The target is a dockerin domain-containing protein from Oscillospiraceae.

Target sequence: MTTEPIIVTGIVSGTIKVSDANSETEMTVVAISSDGAETTVTATSMGTYTFENLEAGSYTLTISGGKYADRSYEITVTEGENTQDVELNPYGDINGDGKITTADVGMANSHAKGVITLTDYGFACADVKIDGSISTADVGMINSHAKSVSTLW

Starting nanobody, numbered sequentially along the chain: DVQLVESGGGLVQAGGSLRLSCAASGFTFSYSNMYWGRQAPGKGREWVSGIFPSGSFTAYASSVKGRFTISRDNAKNTLYLQMNNLKPEDTALYYCVKARGYSFRFTLDSDKYGYWGQGTQVTVSS

Here is the predicted structure of the unmutated complex.
């Protein structure tokens, strides 16, 4: 007679797509369980990632690297295969079209003025100072990139 | 400017409870990952718990899971830690933490990449 608990595991995998195409950057992918355990894999910005053996449960999946705004996904891992594809934008690319233009400047400025509310990831892309706020300084930095005066990354 | 002000610490008997609060200002709280960290006397800083911007995902160090509950009120820009069944080993200075970026991580390289409050002391006597 056995009293050992049955541990259910799953595989988590997916593709990484970036808005600015053909950029190859090393990405760090971290699965963080509700118990605080971290499992890390690496992938490229145009590739796939795989976690082979995660205990079933609730996780966050966090992707970071290079010029890309960090992104997190909430996932639930079940037995077998679990798919979570990832989409990333460079900092400043708020609308995800792969370029930093006056359209992005307008979105950041409109959010800063309370005219619109950005999505969670749109906010992360607009917060180019990475200080938790979208200020006139952030808008100015995005504008300087859009006009080829300086670069964000 | 990021400001984090902790309160609610104190002296409590083992088995007791405390509720910590953190008033946040100077950033958009509702878009930020938030954490509690602690530092026991003579020890390094450790993560205690973390919470997503929405509050829908939470994580806990194994030493506190089942006893501590992190929560947030985005309308009040306030982070909470409910600590139940306290043990002497929970004695520490407890810090409210905002990560600088948007990565949700428990790996402490926090002095480079985070904003920490001044802390509130929790002392658990036997």
């Amino acid at each position: 007679m056995t009293t050992e608990p049955i541990i259910v595991t799953g595989i988590v995998s997916g593709t990484i797509k970036v808005s600015d195409a053909n950029s190859e950057t090393e990405m760090t992918v971290v699965a963080i369980s509700s118990d605080g355990a971290e499992t890390t894999v690496t992938a490229t910005s145009m590739g796939t990632y795989t976690f082979e053996n995660l205990e079933a449960g609730s996780y966050t999946l966090t992707i970071s690297g290079g010029k890309y705004a960090d992104r997190s996904y909430e996932i639930t891992v079940t037995e077998g295969e679990n798919t979570q594809d990832v989409e990333l934008n460079p900092y400043g690319d708020i609308n995800g079209d792969g370029k930093i233009t006056t359209a992005d400047v307008g979105m950041a400025n409109s959010h800063a003025k309370g005219v619109i509310t950005l999505t969670d990831y749109g906010f992360a892309c607009a917060d180019v100072k990475i200080d938790g706020s979208i200020s006139t300084a952030d808008v100015g930095m995005i504008n300087s990139h859009a006009k080829s005066v300086s670069t964000l990354w | 400017d990021v400001q984090l002000v902790e309160s609610g610490g104190g002296l409590v008997q083992a088995g007791g409870s405390l509720r910590l609060s953190c008033a946040a200002s100077g950033f958009t709280f509702s878009y930020s990952n938030m954490y509690w960290g602690r530092q026991a006397p003579g020890k390094g800083r450790e993560w205690v718990s973390g919470i997503f911007p929405s509050g829908s995902f939470t994580a806990y160090a194994s030493s506190v899971k089942g006893r501590f509950t992190i929560s947030r009120d985005n309308a009040k820009n306030t982070l909470y830690l409910q600590m139940n069944n306290l043990k002497p080993e929970d004695t520490a200075l407890y810090y409210c933490v905002k990560a600088r970026g948007y990565s949700f991580r428990f790996t402490l390289d926090s002095d480079k990449y985070g904003y920490w409050g001044q802390g509130t002391q929790v002392t658990v006597s036997s």

However plausible, all structures and binding effects here are predictions, not measurements.

Problem: The best design so far, initially the starting nanobody, is the template for each trial. Would K98Y with F104P make it a stronger or a weaker candidate?

Solution: Much weaker, it seems, so the template stays. In CDR3, K98 grazes target D131 and G132, while F104 rests against target I32 and T60. The variant cannot be placed reliably. Proline removes an aromatic ring and a backbone NH, a plausible cost, though K98Y may also contribute.

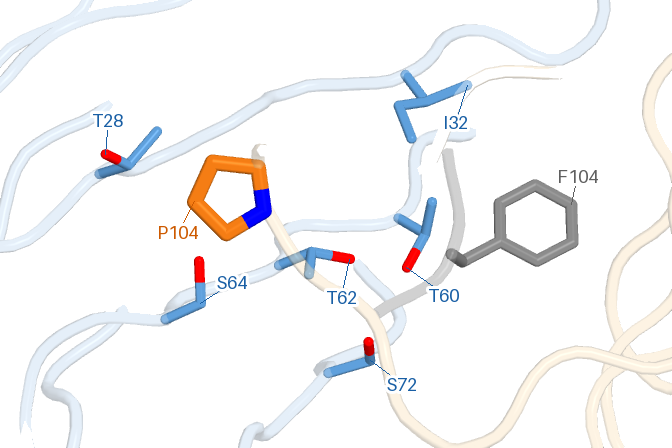
F104P overlaid on the template's pose near target I32 and T60, with the old side chain gray, the new one orange and target residues blue. Only one of the repeated predictions is pictured each time, with dashes for its possible hydrogen bonds; some don't hold up in repeat predictions, and the text doesn't count them.

Problem: Label the F52T, T107N variant as a predicted gain, loss or neutral for binding.

Solution: Gain, and it becomes the template. In CDR2, F52 lies against target T60, S72 and E74; T52 instead hydrogen-bonds to E74. A hydroxyl may suit that carboxylate better than a ring does. In CDR3, N107 gives up the hydrogen bonds of T107 to target E38 and only brushes it. Neither change is tested alone.

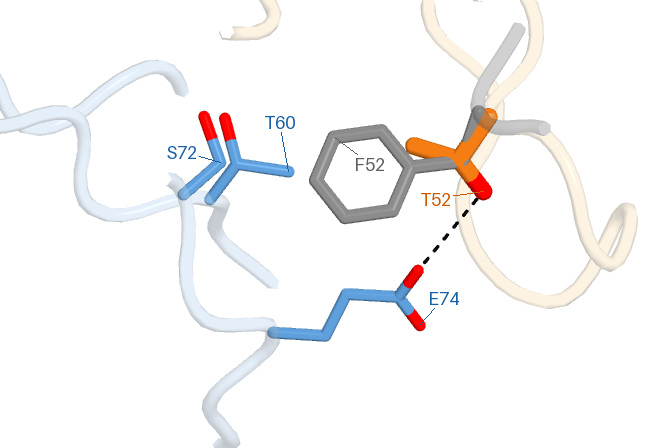
F52T beside target T60, S72 and E74.

Problem: Are T28Y, S54P, R100K and S103L together likely to harm binding?

Solution: Yes, likely very harmful, and all are dropped. In CDR1, Y28 keeps the contacts of T28 with target F123 and G132 and adds H111. Binder position 54 stays marginal. In CDR3, K100 loses the hydrogen bonds of R100 to the backbone of target K129 and I130, and L103 reaches target S64 but cannot hydrogen-bond to D70 as serine does. Binder F104 and F106 also lose backbone bonds, so a disturbed CDR3 may be responsible.

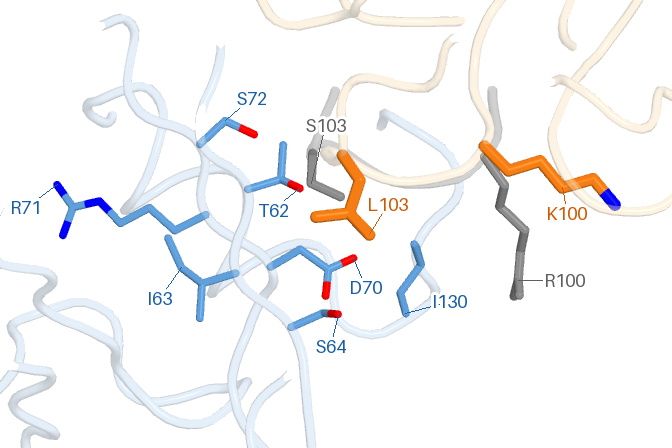
S103L and R100K with target T62, S64, D70 and I130.

Problem: Relative to the template, is the S56G, S103T variant predicted to bind more tightly or more loosely?

Solution: More loosely, so the template stands. G56 in CDR2 lacks the hydroxyl that bonds to target E74, although binder S54 picks up a bond there. T103 still touches target T62 and D70 but loses the hydrogen bond to D70. The branched side chain may fit less well, but either change could be the cause.

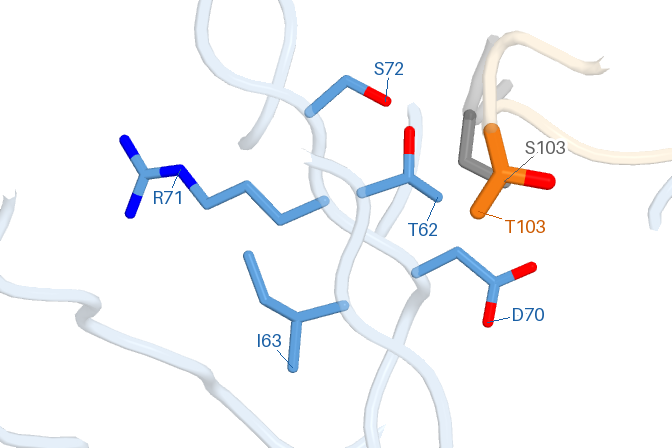
S103T beside target T62 and D70.

Problem: Would Y31L, F57W, R105I and N107R give a stronger or a weaker candidate?

Solution: Far weaker, it seems, and none is kept. In the template, Y31 of CDR1 meets target H111, D120 and F123 and hydrogen-bonds to the L118 backbone. F57 of CDR2 covers target S33, S34, S58, Y59, T60 and E74. R105 forms a salt bridge with target E38, which N107 skims. The variant has no dependable pose. Losing a hydroxyl and a charge pair while enlarging a well-surrounded ring could all matter.

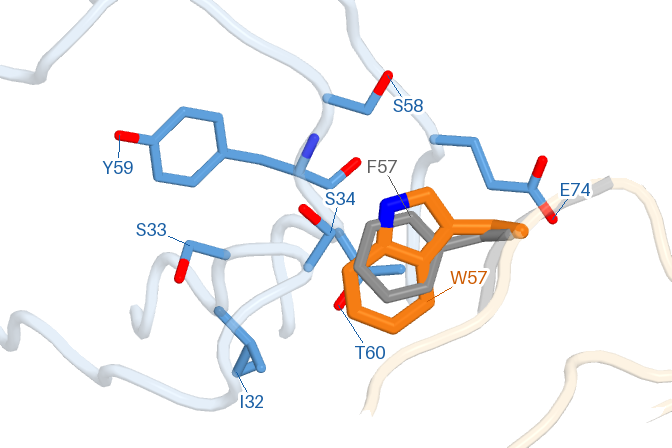
F57W overlaid on the template's pose near target S34, S58, Y59 and T60.

Problem: Is the expected effect of F57L with N107F a gain, a loss or neutral?

Solution: A large loss, leaving the template as it is. No trustworthy complex emerges. Leucine may be unable to cover the broad patch under F57, while F107 would put a nonpolar ring near the charge of target E38.

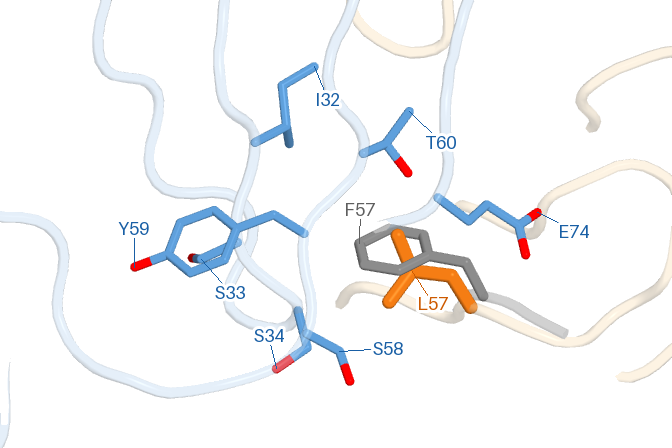
F57L near target S34, S58, Y59 and T60.

Problem: Is Y102W with S103L likely to be harmful to binding?

Solution: Yes, likely harmful, so neither is adopted. W102 in CDR3 preserves the tyrosine's contacts with target F123, A124 and D127, including the bond to D127, but touches G132 without bonding to its backbone. L103 again loses the bond to target D70, and binder F104 again loses its backbone bond to target S72. The repetition suggests that leucine displaces the loop.

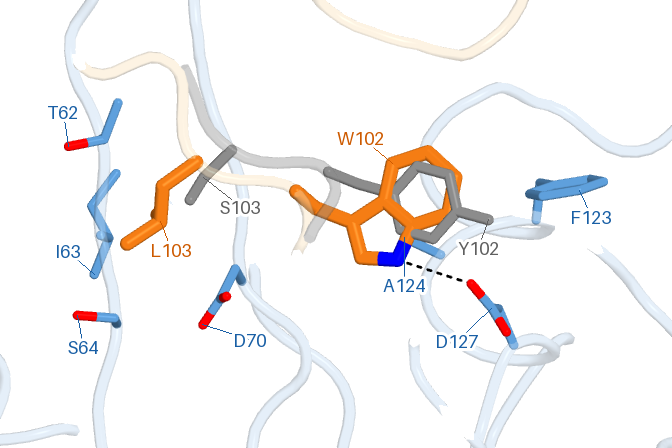
Y102W and S103L with target T62, D70, F123 and D127.

Problem: Should A59H with S103L give tighter or looser predicted binding?

Solution: Much looser, and the template is unchanged. A59 in CDR2 sits against target S34, whereas H59 reaches I32 and bonds to the S33 backbone. L103 once more trades the bond to target D70 for contact with S64. Binder F104 loses touch with target I32, so the added bulk may crowd out an existing contact.

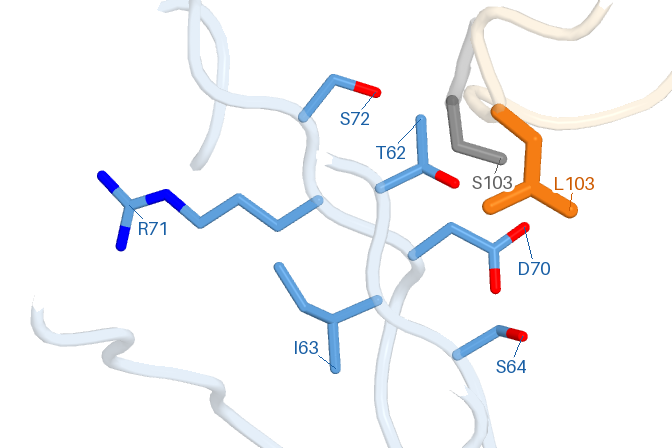
S103L beside target T62, S64 and D70.

Problem: Would the CDR3 changes A99G, S103A, L108V and S110L make a stronger or a weaker candidate?

Solution: Stronger, it seems, and all enter the template. Binder positions 99, 108 and 110 make no lasting target contact before or after. A103 gives up the bond to target D70 but fits against T62, D70 and R71, and binder R105 gains a salt bridge with D70. Small size may therefore matter more at 103 than hydrogen bonding, although the other changes could help by shaping the loop.

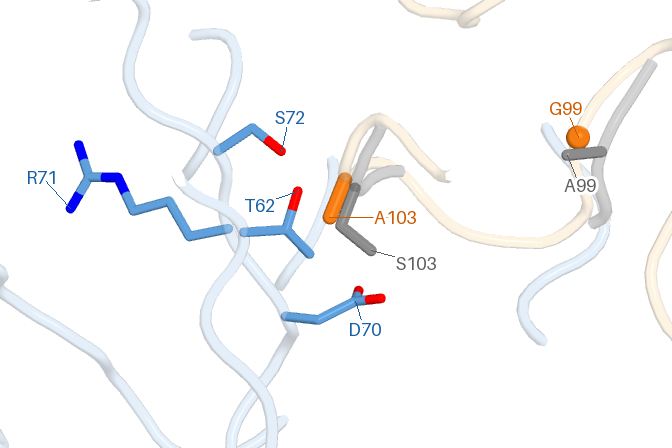
S103A and A99G with target T62, D70, R71 and S72.

Problem: Label the Y31L, A103Q, F104L, F106T variant as a predicted gain, loss or neutral.

Solution: A large loss, and the variant is discarded. Its placement is uncertain. The changes remove the ring of Y31 from target D120 and F123, that of F104 from target I32 and T60, and that of F106 from target G36. Glutamine also lengthens position 103, where small residues seem preferred. The blame cannot be divided.

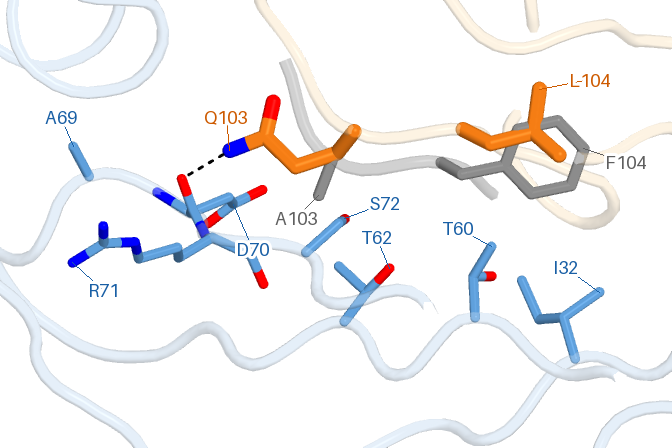
A103Q and F104L near target I32, T60, T62 and D70.

Problem: Is F57L with T58V likely to harm binding?

Solution: Yes, likely very harmful, so the template holds. L57 retains target S58, Y59 and T60 but no longer reaches S34 or E74. Binder position 58 only grazes target S34 either way. Contacts shift elsewhere too: framework K65 loses its bond to target S34, and Y102 loses its bond to target G132 while gaining one to D70. Leucine's smaller footprint is a plausible cause, though it is not isolated.

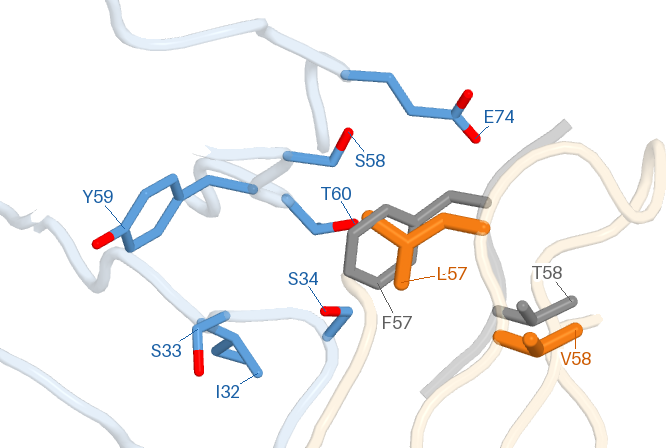
F57L and T58V beside target S34, S58, T60 and E74.

Problem: Is the S56F, F57I, A59R, R100G variant expected to be a tighter or a looser binder than the template?

Solution: Much looser, and it is set aside. The modelled binding position is unreliable. S56F removes a hydrogen-bond donor for target E74, F57I removes the ring spanning S34 to E74, and A59R puts a long side chain beside S34. R100 has only slight contact with target K129 and I130 in this template, so the CDR2 changes look the likelier cause.

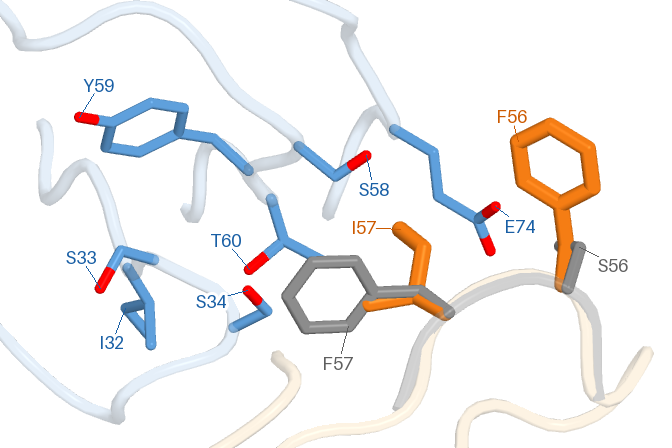
F57I and S56F overlaid on the template's pose near target S34, T60 and E74.

Problem: Would T58A with G101Q give a stronger or a weaker candidate?

Solution: Far weaker, it seems, so neither is carried forward. A58, like threonine, hardly meets target S34. In CDR3, G101 brushes target I130, while Q101 brushes D70 and Y91. These faint contacts do not explain the result. Glycine may permit a backbone shape that the loop needs.

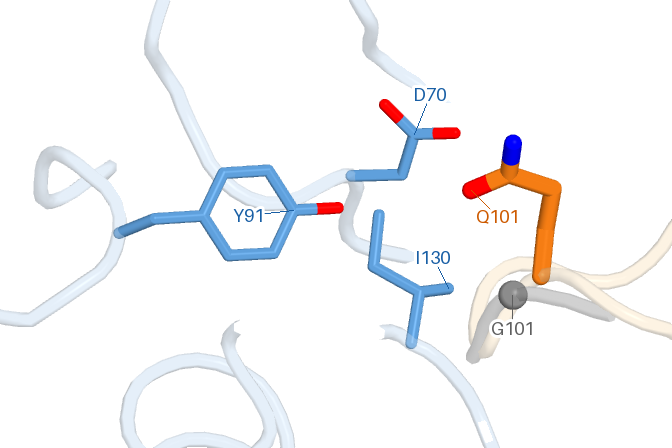
G101Q near target D70, Y91 and I130.

Problem: Does Y31N with A103T predict a gain, a loss or no difference in binding?

Solution: A large loss, and the template remains. N31 loses the tyrosine's bond to the target L118 backbone and scarcely reaches D120 and F123. T103 bonds to target D70 but loses R71. Binder F27 and Y102 also lose contact with target G132 and D127, respectively. Asparagine is probably too short for this site, and the new bond at 103 does not rescue the pair.

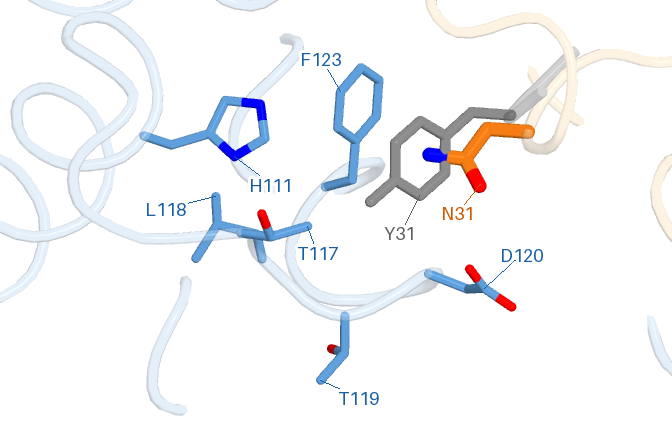
Y31N beside target L118, D120 and F123.

Problem: Is T28F with L110P likely to be harmful to binding?

Solution: No, likely beneficial, and this variant becomes the template. F28 keeps the backbone bond to target G132 and now presents a ring to F123. Position 110 still has no steady contact. Binder Y31, T52 and F57 add contacts with target T119, E74 and S33, respectively, while Y102 loses its bond to target G132. Aromatic packing or a stiffer CDR3 could explain the gain. Tyrosine at 28 was part of a losing trial, but one that also altered CDR3 contacts.

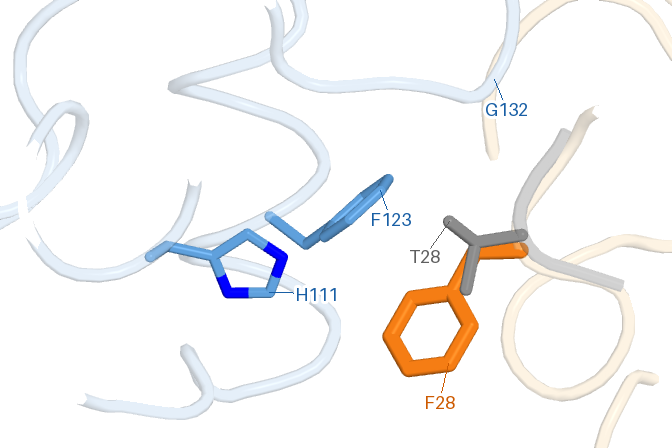
T28F beside target H111, F123 and G132.

Problem: Relative to the template, is the T58G, F104L variant predicted to be tighter or looser?

Solution: Much looser, so the template is retained. The variant finds no convincing pose. T58 has little contact with target S34, whereas F104 lies on target I32 and T60 and makes backbone bonds to T62 and S72. Leucine could still form those bonds, so the ring itself may matter, unless glycine destabilizes CDR2.

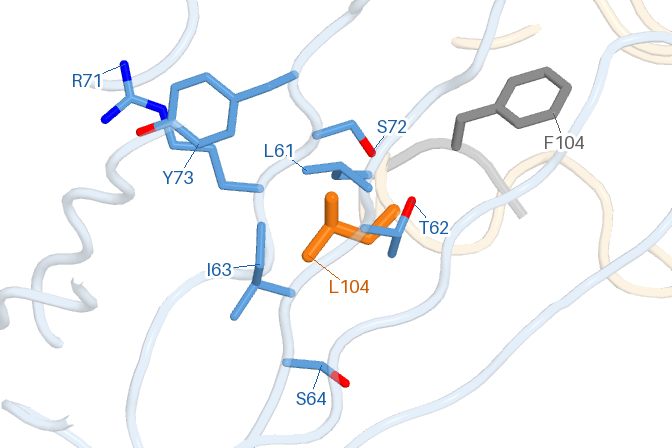
F104L overlaid on the template's pose near target T62, S64 and S72.

Problem: Would R100A, F104L, R105Y and F106D make a stronger or a weaker candidate?

Solution: Far weaker, it seems, and all are rejected. The complex cannot be modelled with confidence. The changes remove side chains that meet target I130 (R100), I32 and T60 (F104), D70 (R105) and G36 (F106). Losing positive charges and adding aspartate probably suits this acidic surface poorly.

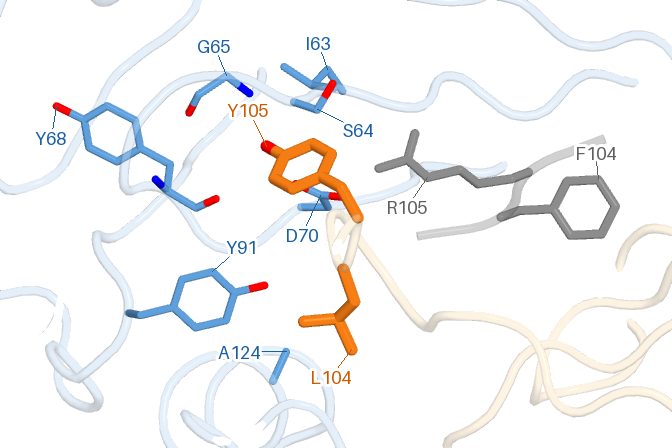
F104L and R105Y overlaid on the template's pose near target S64, Y68 and D70.

The best design overall comes from trial 15 and carries T28F, F52T, A99G, S103A, T107N, L108V and S110P. Its interface is modelled confidently, and it is predicted to bind far better than the starting nanobody.

Final sequence: DVQLVESGGGLVQAGGSLRLSCAASGFFFSYSNMYWGRQAPGKGREWVSGITPSGSFTAYASSVKGRFTISRDNAKNTLYLQMNNLKPEDTALYYCVKGRGYAFRFNVDPDKYGYWGQGTQVTVSS

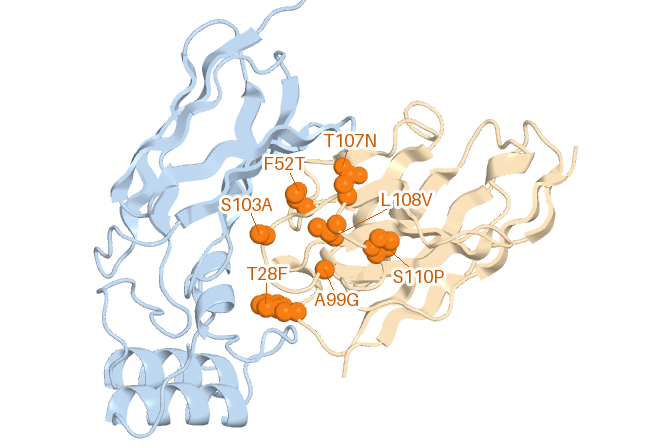
The whole final complex, with the target pale blue, the binder pale orange and side chains that differ from the start as orange spheres.

The predictions favor aromatic side chains on two parts of this target. Around target F123, these are binder F28, Y31 and Y102, with the tyrosines also bonding to the target L118 backbone and D127. On the target's strands, they are binder F57 over S58 to T60 and F104 against I32 and T60. Every trial replacing Y31, F57, Y102 or F104 fares worse, though always with other changes present.

The target's acidic residues appear to want polar or positive partners: binder T52 and S56 for E74, N107 for E38 (a hydrogen bond in the final model), K65 for D35 and R105 for D70. The predictions also favor small residues at binder 59, 101 and especially 103, where alanine is in the best design and every trial introducing leucine, threonine or glutamine loses ground. They argue against swapping the key rings for aliphatic side chains, crowding these small positions, or stripping positive charge from CDR3.